# Replacements in a nanobody against a PbsX-family regulator

The target is a PbsX-family transcriptional regulator from Pseudomonas: MNLNAAFAQALKKLRTRRGLTQERFALATSTSYMSQLERGLKNPTLEKVEHLAAIMDIHPASLLIQCYLERSSCEDIELLFEKIRFDLAP

The starting nanobody, numbered sequentially rather than by an antibody scheme: QVQLQESGGGLVQAGGSLRLSCAASGSTSGIRSVGWYRQAPGKQRELVAVINSRIIEYADSVKGRFTISRDNAKNTVYLQMDSLRPEDTAVYYCNANVGGRDAREYWGQGTQVTVSS

Backbone model:
């Protein structure tokens, strides 16, 4: 799955899990841009990721982590966490 | 299930103030976010303010004049509307988003705000 498609699926999954419609994001971005993101047609900036995450009341890292779970079709989040811990260790 | 009841609408002269209330009842512990929308006759509904545990945001058209807040003890969200203008005339709706397996949104019935010049 390409990165745009993985982000689109992650965004839609987290948004719907929180019971939010795309319209709820109208103060962060245009409705058309939000639709394009969830169709895999756009790449967001980090600033956009932060704003989207704030509207969903999640840490922006959670949105990115969900994106990479979708990209690899990984069902075991603990495997990803172990890699991250290893990479971030001093 | 969540029920939302708006109150506090009415007729006010331009420059005046109103405070809207959105009282939530039912299974309120699942509410993640509350928003206020408004719809003027013949116009599309628009989001004017949002509150969750991380952020408060406003539409540019109301920023500095409207204040969203909540009282968790009363399960109530407020919209303080100051310096009202005739273009603020609309039906105001509150909306709550609930997460989880039965994730969905809930709407109140709306309350009319009319601002006379």
């Amino acid at each position: 799955m390409n990165l745009n498609a993985a982000f689109a699926q992650a965004l839609k999954k987290l948004r719907t899990r929180r019971g939010l419609t795309q319209e709820r994001f109208a103060l962060a971005t245009s409705t058309s841009y939000m639709s394009q993101l969830e169709r895999g047609l756009k790449n967001p900036t980090l600033e956009k990721v932060e704003h989207l995450a704030a509207i969903m009341d999640i840490h922006p890292a959670s949105l990115l982590i969900q994106c990479y779970l979708e990209r690899s079709s990984c069902e075991d989040i603990e495997l990803l966490f172990e890699k991250i811990r290893f990479d971030l260790a001093p | 299930q969540v029920q939302l009841q708006e109150s506090g609408g009415g007729l006010v002269q331009a420059g005046g103030s109103l405070r809207l209330s959105c009282a939530a009842s039912g299974s309120t512990s699942g509410i993640r976010s509350v928003g206020w929308y408004r719809q003027a006759p013949g116009k599309q509904r628009e989001l004017v303010a949002v509150i969750n545990s991380r952020i408060i945001e406003y539409a540019d058209s109301v920023k500095g004049r409207f204040t969203i807040s909540r009282d968790n003890a009363k399960n109530t969200v407020y919209l303080q509307m100051d310096s009202l203008r005739p273009e603020d005339t609309a039906v105001y709706y509150c909306n709550a988003n609930v997460g989880g397996r039965d994730a969905r949104e809930y709407w109140g019935q709306g309350t009319q705000v009319t601002v006379s010049s």

Nothing here is measured; all structures and effects on binding are computed predictions.

## N52W

The binder's Asn52, in CDR2, hydrogen-bonds to the backbone of target Ala54 and Ile55 and lies against target Asp57. With tryptophan here, predicted binding is far worse than that of the parent sequence, the best design so far. The mutant has no reliable placement, perhaps because the bulky ring cannot reproduce the amide's close approach to the backbone.

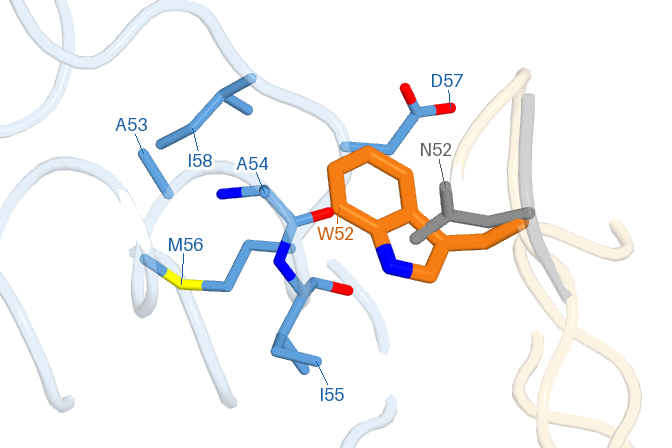
N52W laid onto the parent's pose near target Ala54, Ile55 and Asp57, with the old side chain gray, the new one orange and target residues blue. In every panel, a dashed line is a polar contact in that particular model; the discussion ignores those that don't recur across predictions.

## R54M

In CDR2, the binder's Arg54 rests against target Asp57 and Ile58, forming a salt bridge with the first and a hydrogen bond to the backbone of the second. The prediction for methionine is a loss of affinity. No convincing pose emerges, and I suspect the missing charge matters.

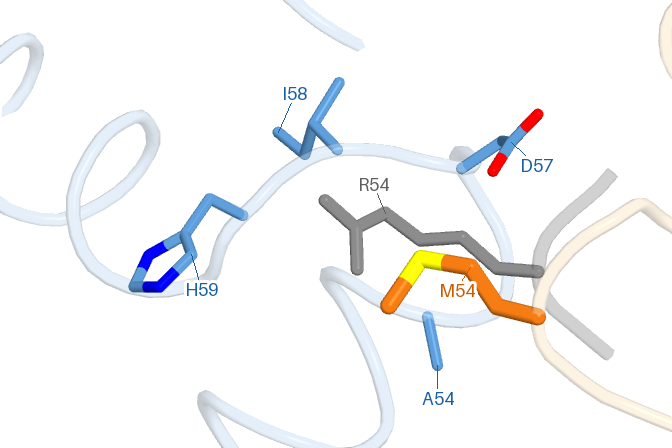
R54M with target Ala54, Asp57, Ile58 and His59.

## V34A

The binder's Val34, in CDR1, only grazes target Arg24. I'd call alanine a predicted winner, and it enters the parent sequence. Its contact is just as marginal, while binder Ser33 loses a backbone hydrogen bond to target Arg24 and binder Asn97 stops packing against target Gly19 and Leu20. These contacts don't explain the gain.

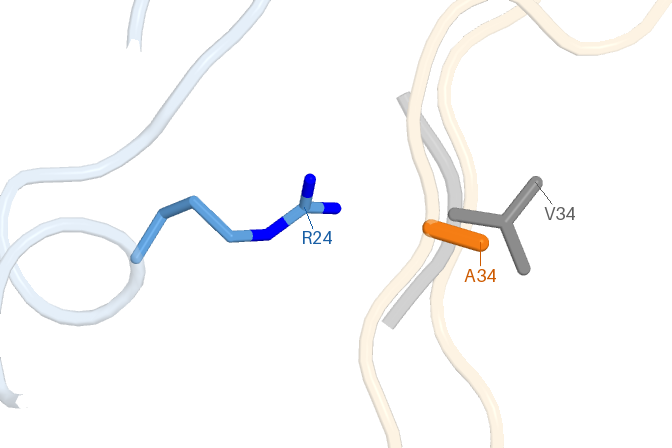
V34A beside target Arg24.

## V50W

Val50, in the binder's CDR2, packs against target Leu27. With tryptophan, modelled affinity falls steeply. The ring lies against target Arg24 instead, and binder Ser33 loses its remaining hydrogen bond to that arginine, which suggests crowding.

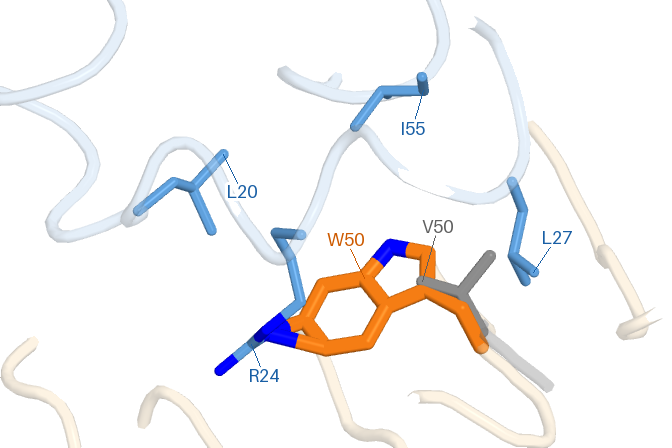
V50W among target Leu20, Arg24, Leu27 and Ile55.

## S53D

The binder's Ser53, in CDR2, hydrogen-bonds to target Asp57. The computed effect of aspartate is about neutral, so serine stays. The replacement trades a hydrogen bond for two neighbouring negative charges, and the contacts don't show why that is tolerated.

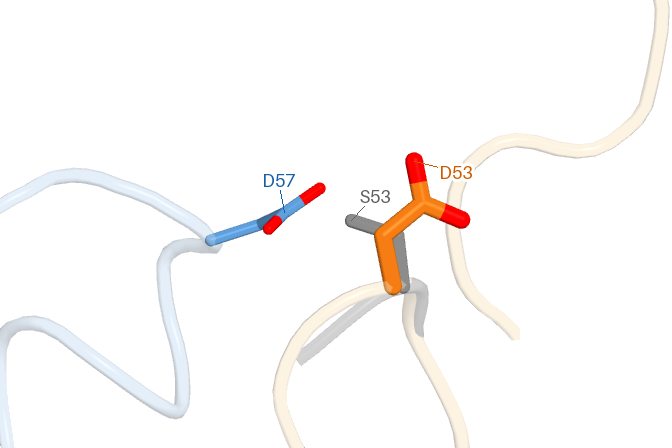
S53D next to target Asp57.

## V50A

This mutant shortens binder Val50, the side chain against target Leu27. The change is predicted to make little difference, and valine is retained. Alanine hardly reaches target Arg24 or Leu27. Taken with the tryptophan, this suggests that avoiding bulk matters more here than valine's packing.

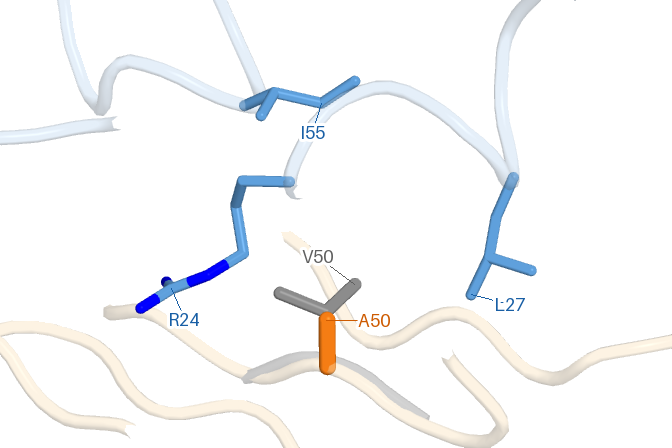
V50A with target Arg24, Leu27 and Ile55.

## I55R

The binder's Ile55, in CDR2, packs against Ala54 and Ile55 of a target helix. With arginine, expected binding is worse than the parent's. It hydrogen-bonds to target His51 and still touches target Ala54, but gives up target Ile55. Binder Arg54 also lets go of target Ile58, and binder Arg101 comes close to the like-charged target Arg17. The new bond apparently cannot make up for the lost hydrophobic fit and these shifts.

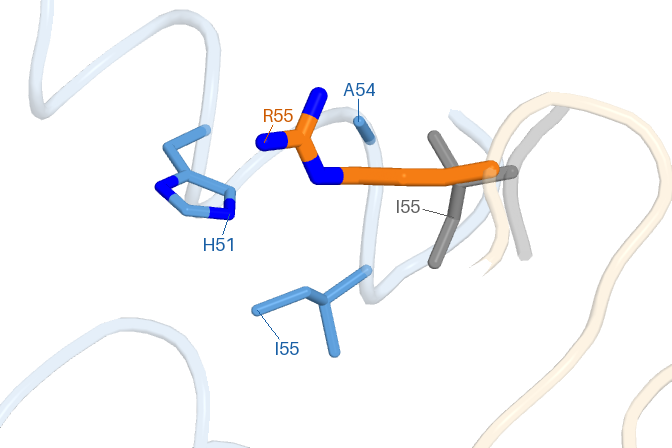
I55R beside target His51, Ala54 and Ile55.

## R54M on the V34A background

Methionine again replaces binder Arg54, which contacts target Asp57 and Ile58, now in the parent carrying Ala34. The predicted outcome is reduced affinity. This time there is a pose: methionine packs against both residues but makes neither the salt bridge nor the backbone hydrogen bond. Packing alone seems insufficient.

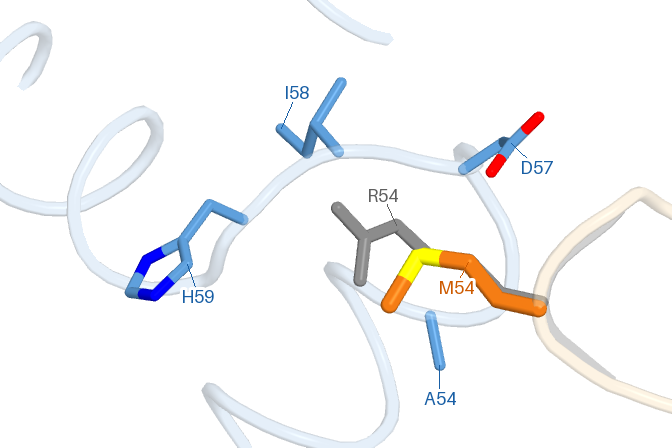
R54M near target Ala54, Asp57, Ile58 and His59.

## R104K

Arg104, in the binder's CDR3, just brushes target Gly19. I'd call lysine neutral for predicted binding, and the parent stands. It makes no persistent target contact, as one might expect of a peripheral position.

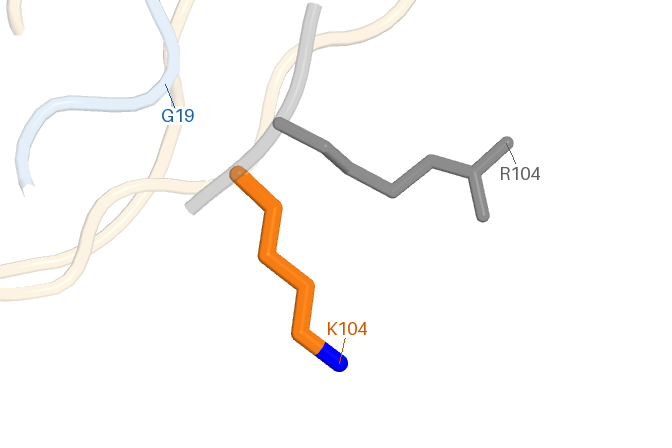
R104K with target Gly19.

## E105D

The binder's Glu105, also in CDR3, lies against target Thr21. For the aspartate mutant, computed affinity falls. Asp105 makes a backbone-to-backbone hydrogen bond with target Gly19, packs against target Leu20 and forms a salt bridge with target Arg24. Binder Asn97, however, loses its hydrogen bonds to those same Gly19 and Arg24 residues, so the shorter acid may gain its contacts at Asn97's expense.

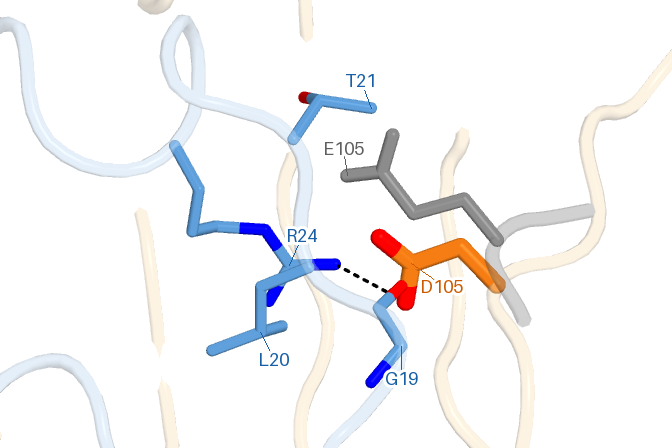
E105D among target Gly19, Leu20, Thr21 and Arg24.

## Y58H

Tyr58, at the end of the binder's CDR2, has only a glancing contact with target Leu27. The modelled effect of histidine is roughly neutral, and tyrosine is kept. The contact remains slight, so neither ring probably contributes much.

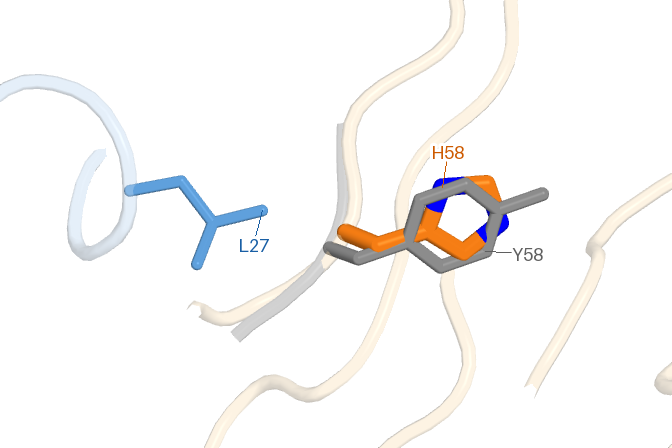
Y58H near target Leu27.

## I55T

Here threonine replaces binder Ile55, which sits against the target's Ala54 and Ile55. The change is predicted to hurt binding badly, and the mutant finds no dependable pose. Threonine keeps the branched shape but is smaller and polar; together with the arginine result, that points to a need for hydrophobic surface.

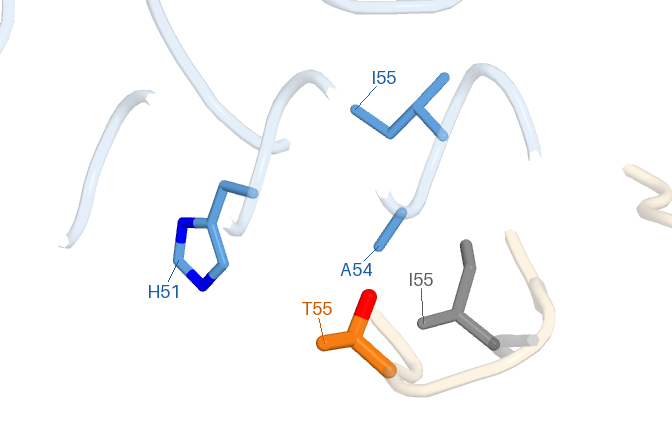
I55T with target His51, Ala54 and Ile55.

## N52L

Leucine replaces binder Asn52, the amide bonded to the backbone of target Ala54 and Ile55. Predicted binding is far worse than the parent's, with no trustworthy placement. Leucine is much nearer asparagine's size than tryptophan is, so the amide's hydrogen bonds, rather than space alone, are likely what both mutants lack.

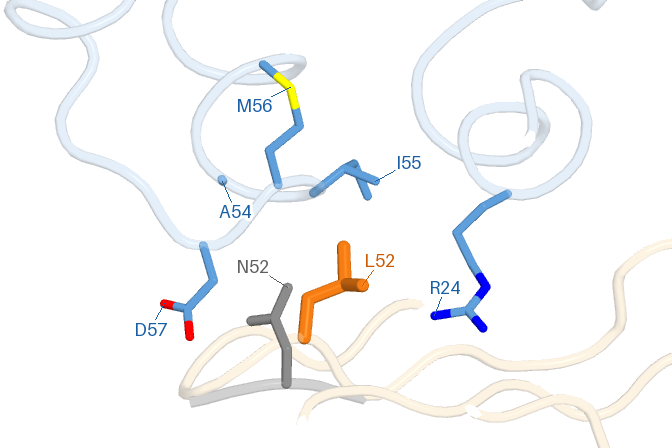
N52L laid onto the parent's pose near target Arg24, Ala54, Ile55 and Asp57.

## N97L

The binder's Asn97, in CDR3, hydrogen-bonds to target Arg24 and the backbone of target Gly19. For leucine, the prediction is a loss of affinity. It packs against target Arg18 and Gly19 but makes neither bond, suggesting that this spot suits a compact polar side chain.

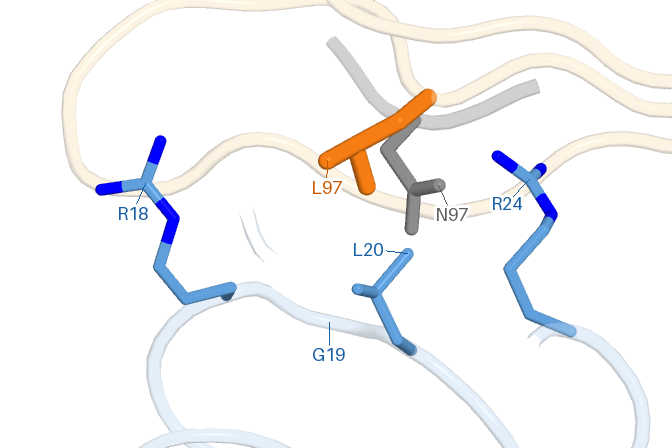
N97L among target Arg18, Gly19, Leu20 and Arg24.

## S33D

Ser33, in the binder's CDR1, hydrogen-bonds to target Arg24. I'd call aspartate a winner for predicted binding, and it joins Ala34 in the parent sequence. The hydrogen bond becomes a salt bridge, and neighbouring binder Arg32 now packs against target Arg18 and bonds to its backbone. Binder Arg54 loses its bond to the backbone of target Ile58, but charge pairing and the added CDR1 contacts plausibly outweigh that.

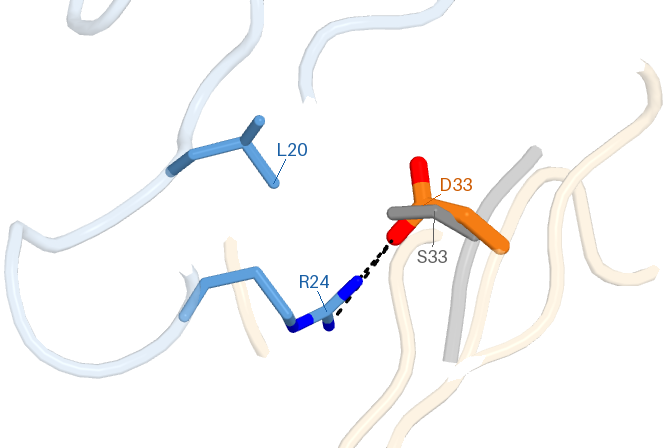
S33D beside target Leu20 and Arg24.

## N97Y

In the new parent, binder Asn97 hydrogen-bonds to the backbone of target Gly19. With tyrosine, modelled affinity falls sharply. Tyr97 retains a bond to that backbone and packs against target Gly19, Leu20 and Arg24. Binder Ala34 gains a backbone hydrogen bond to target Arg24, and binder Glu57 packs against target Leu27. Yet binder Glu105 loses its packing against target Leu20 and Thr21 and a hydrogen bond to the latter. The ring probably displaces it, again arguing for a compact residue at 97.

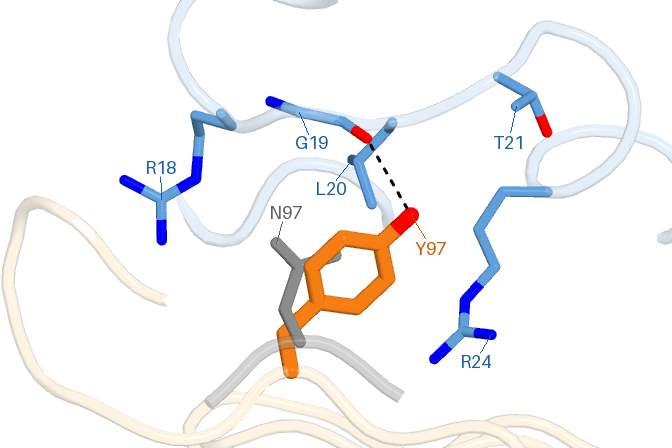
N97Y among target Arg18, Gly19, Leu20, Thr21 and Arg24.

## V34A+S33D

The best design carries these two CDR1 replacements. It is predicted to bind far better than the starting nanobody, though confidence in its interface is only moderate.

Its sequence: QVQLQESGGGLVQAGGSLRLSCAASGSTSGIRDAGWYRQAPGKQRELVAVINSRIIEYADSVKGRFTISRDNAKNTVYLQMDSLRPEDTAVYYCNANVGGRDAREYWGQGTQVTVSS

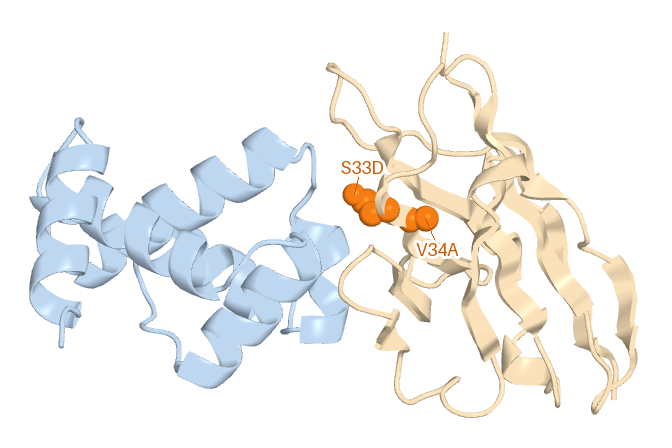
The whole final complex, with the target pale blue, the binder pale orange and the side chains that differ from the start as orange spheres.

## What this target wants

The predictions favor acidic and compact polar side chains around target Arg24 and the Gly19–Thr21 loop. Binder Asp33 and Glu105 pair with the arginine, binder Asn95 hydrogen-bonds to it, and binder Asn97 holds the loop's backbone. Alanine is preferred to valine at binder position 34, for reasons the contacts leave open.

Around target Ala54–Ile58, they favor three kinds of chemistry in the binder's CDR2: an amide at 52 for the backbone, a positive charge at 54 for target Asp57, and hydrophobic isoleucine at 55 against the helix. Binder framework residues Tyr37 and Arg45 meet target Glu23, and binder Leu47 covers target Leu27, but these positions are untested.

Binder positions 53, 58 and 104 tolerate the replacements tried, as does 50 when made smaller. The predictions argue against large rings at binder positions 50, 52 and 97, nonpolar replacements at 52, 54 and 97, polar or charged ones at 55, and a shorter acid at 105.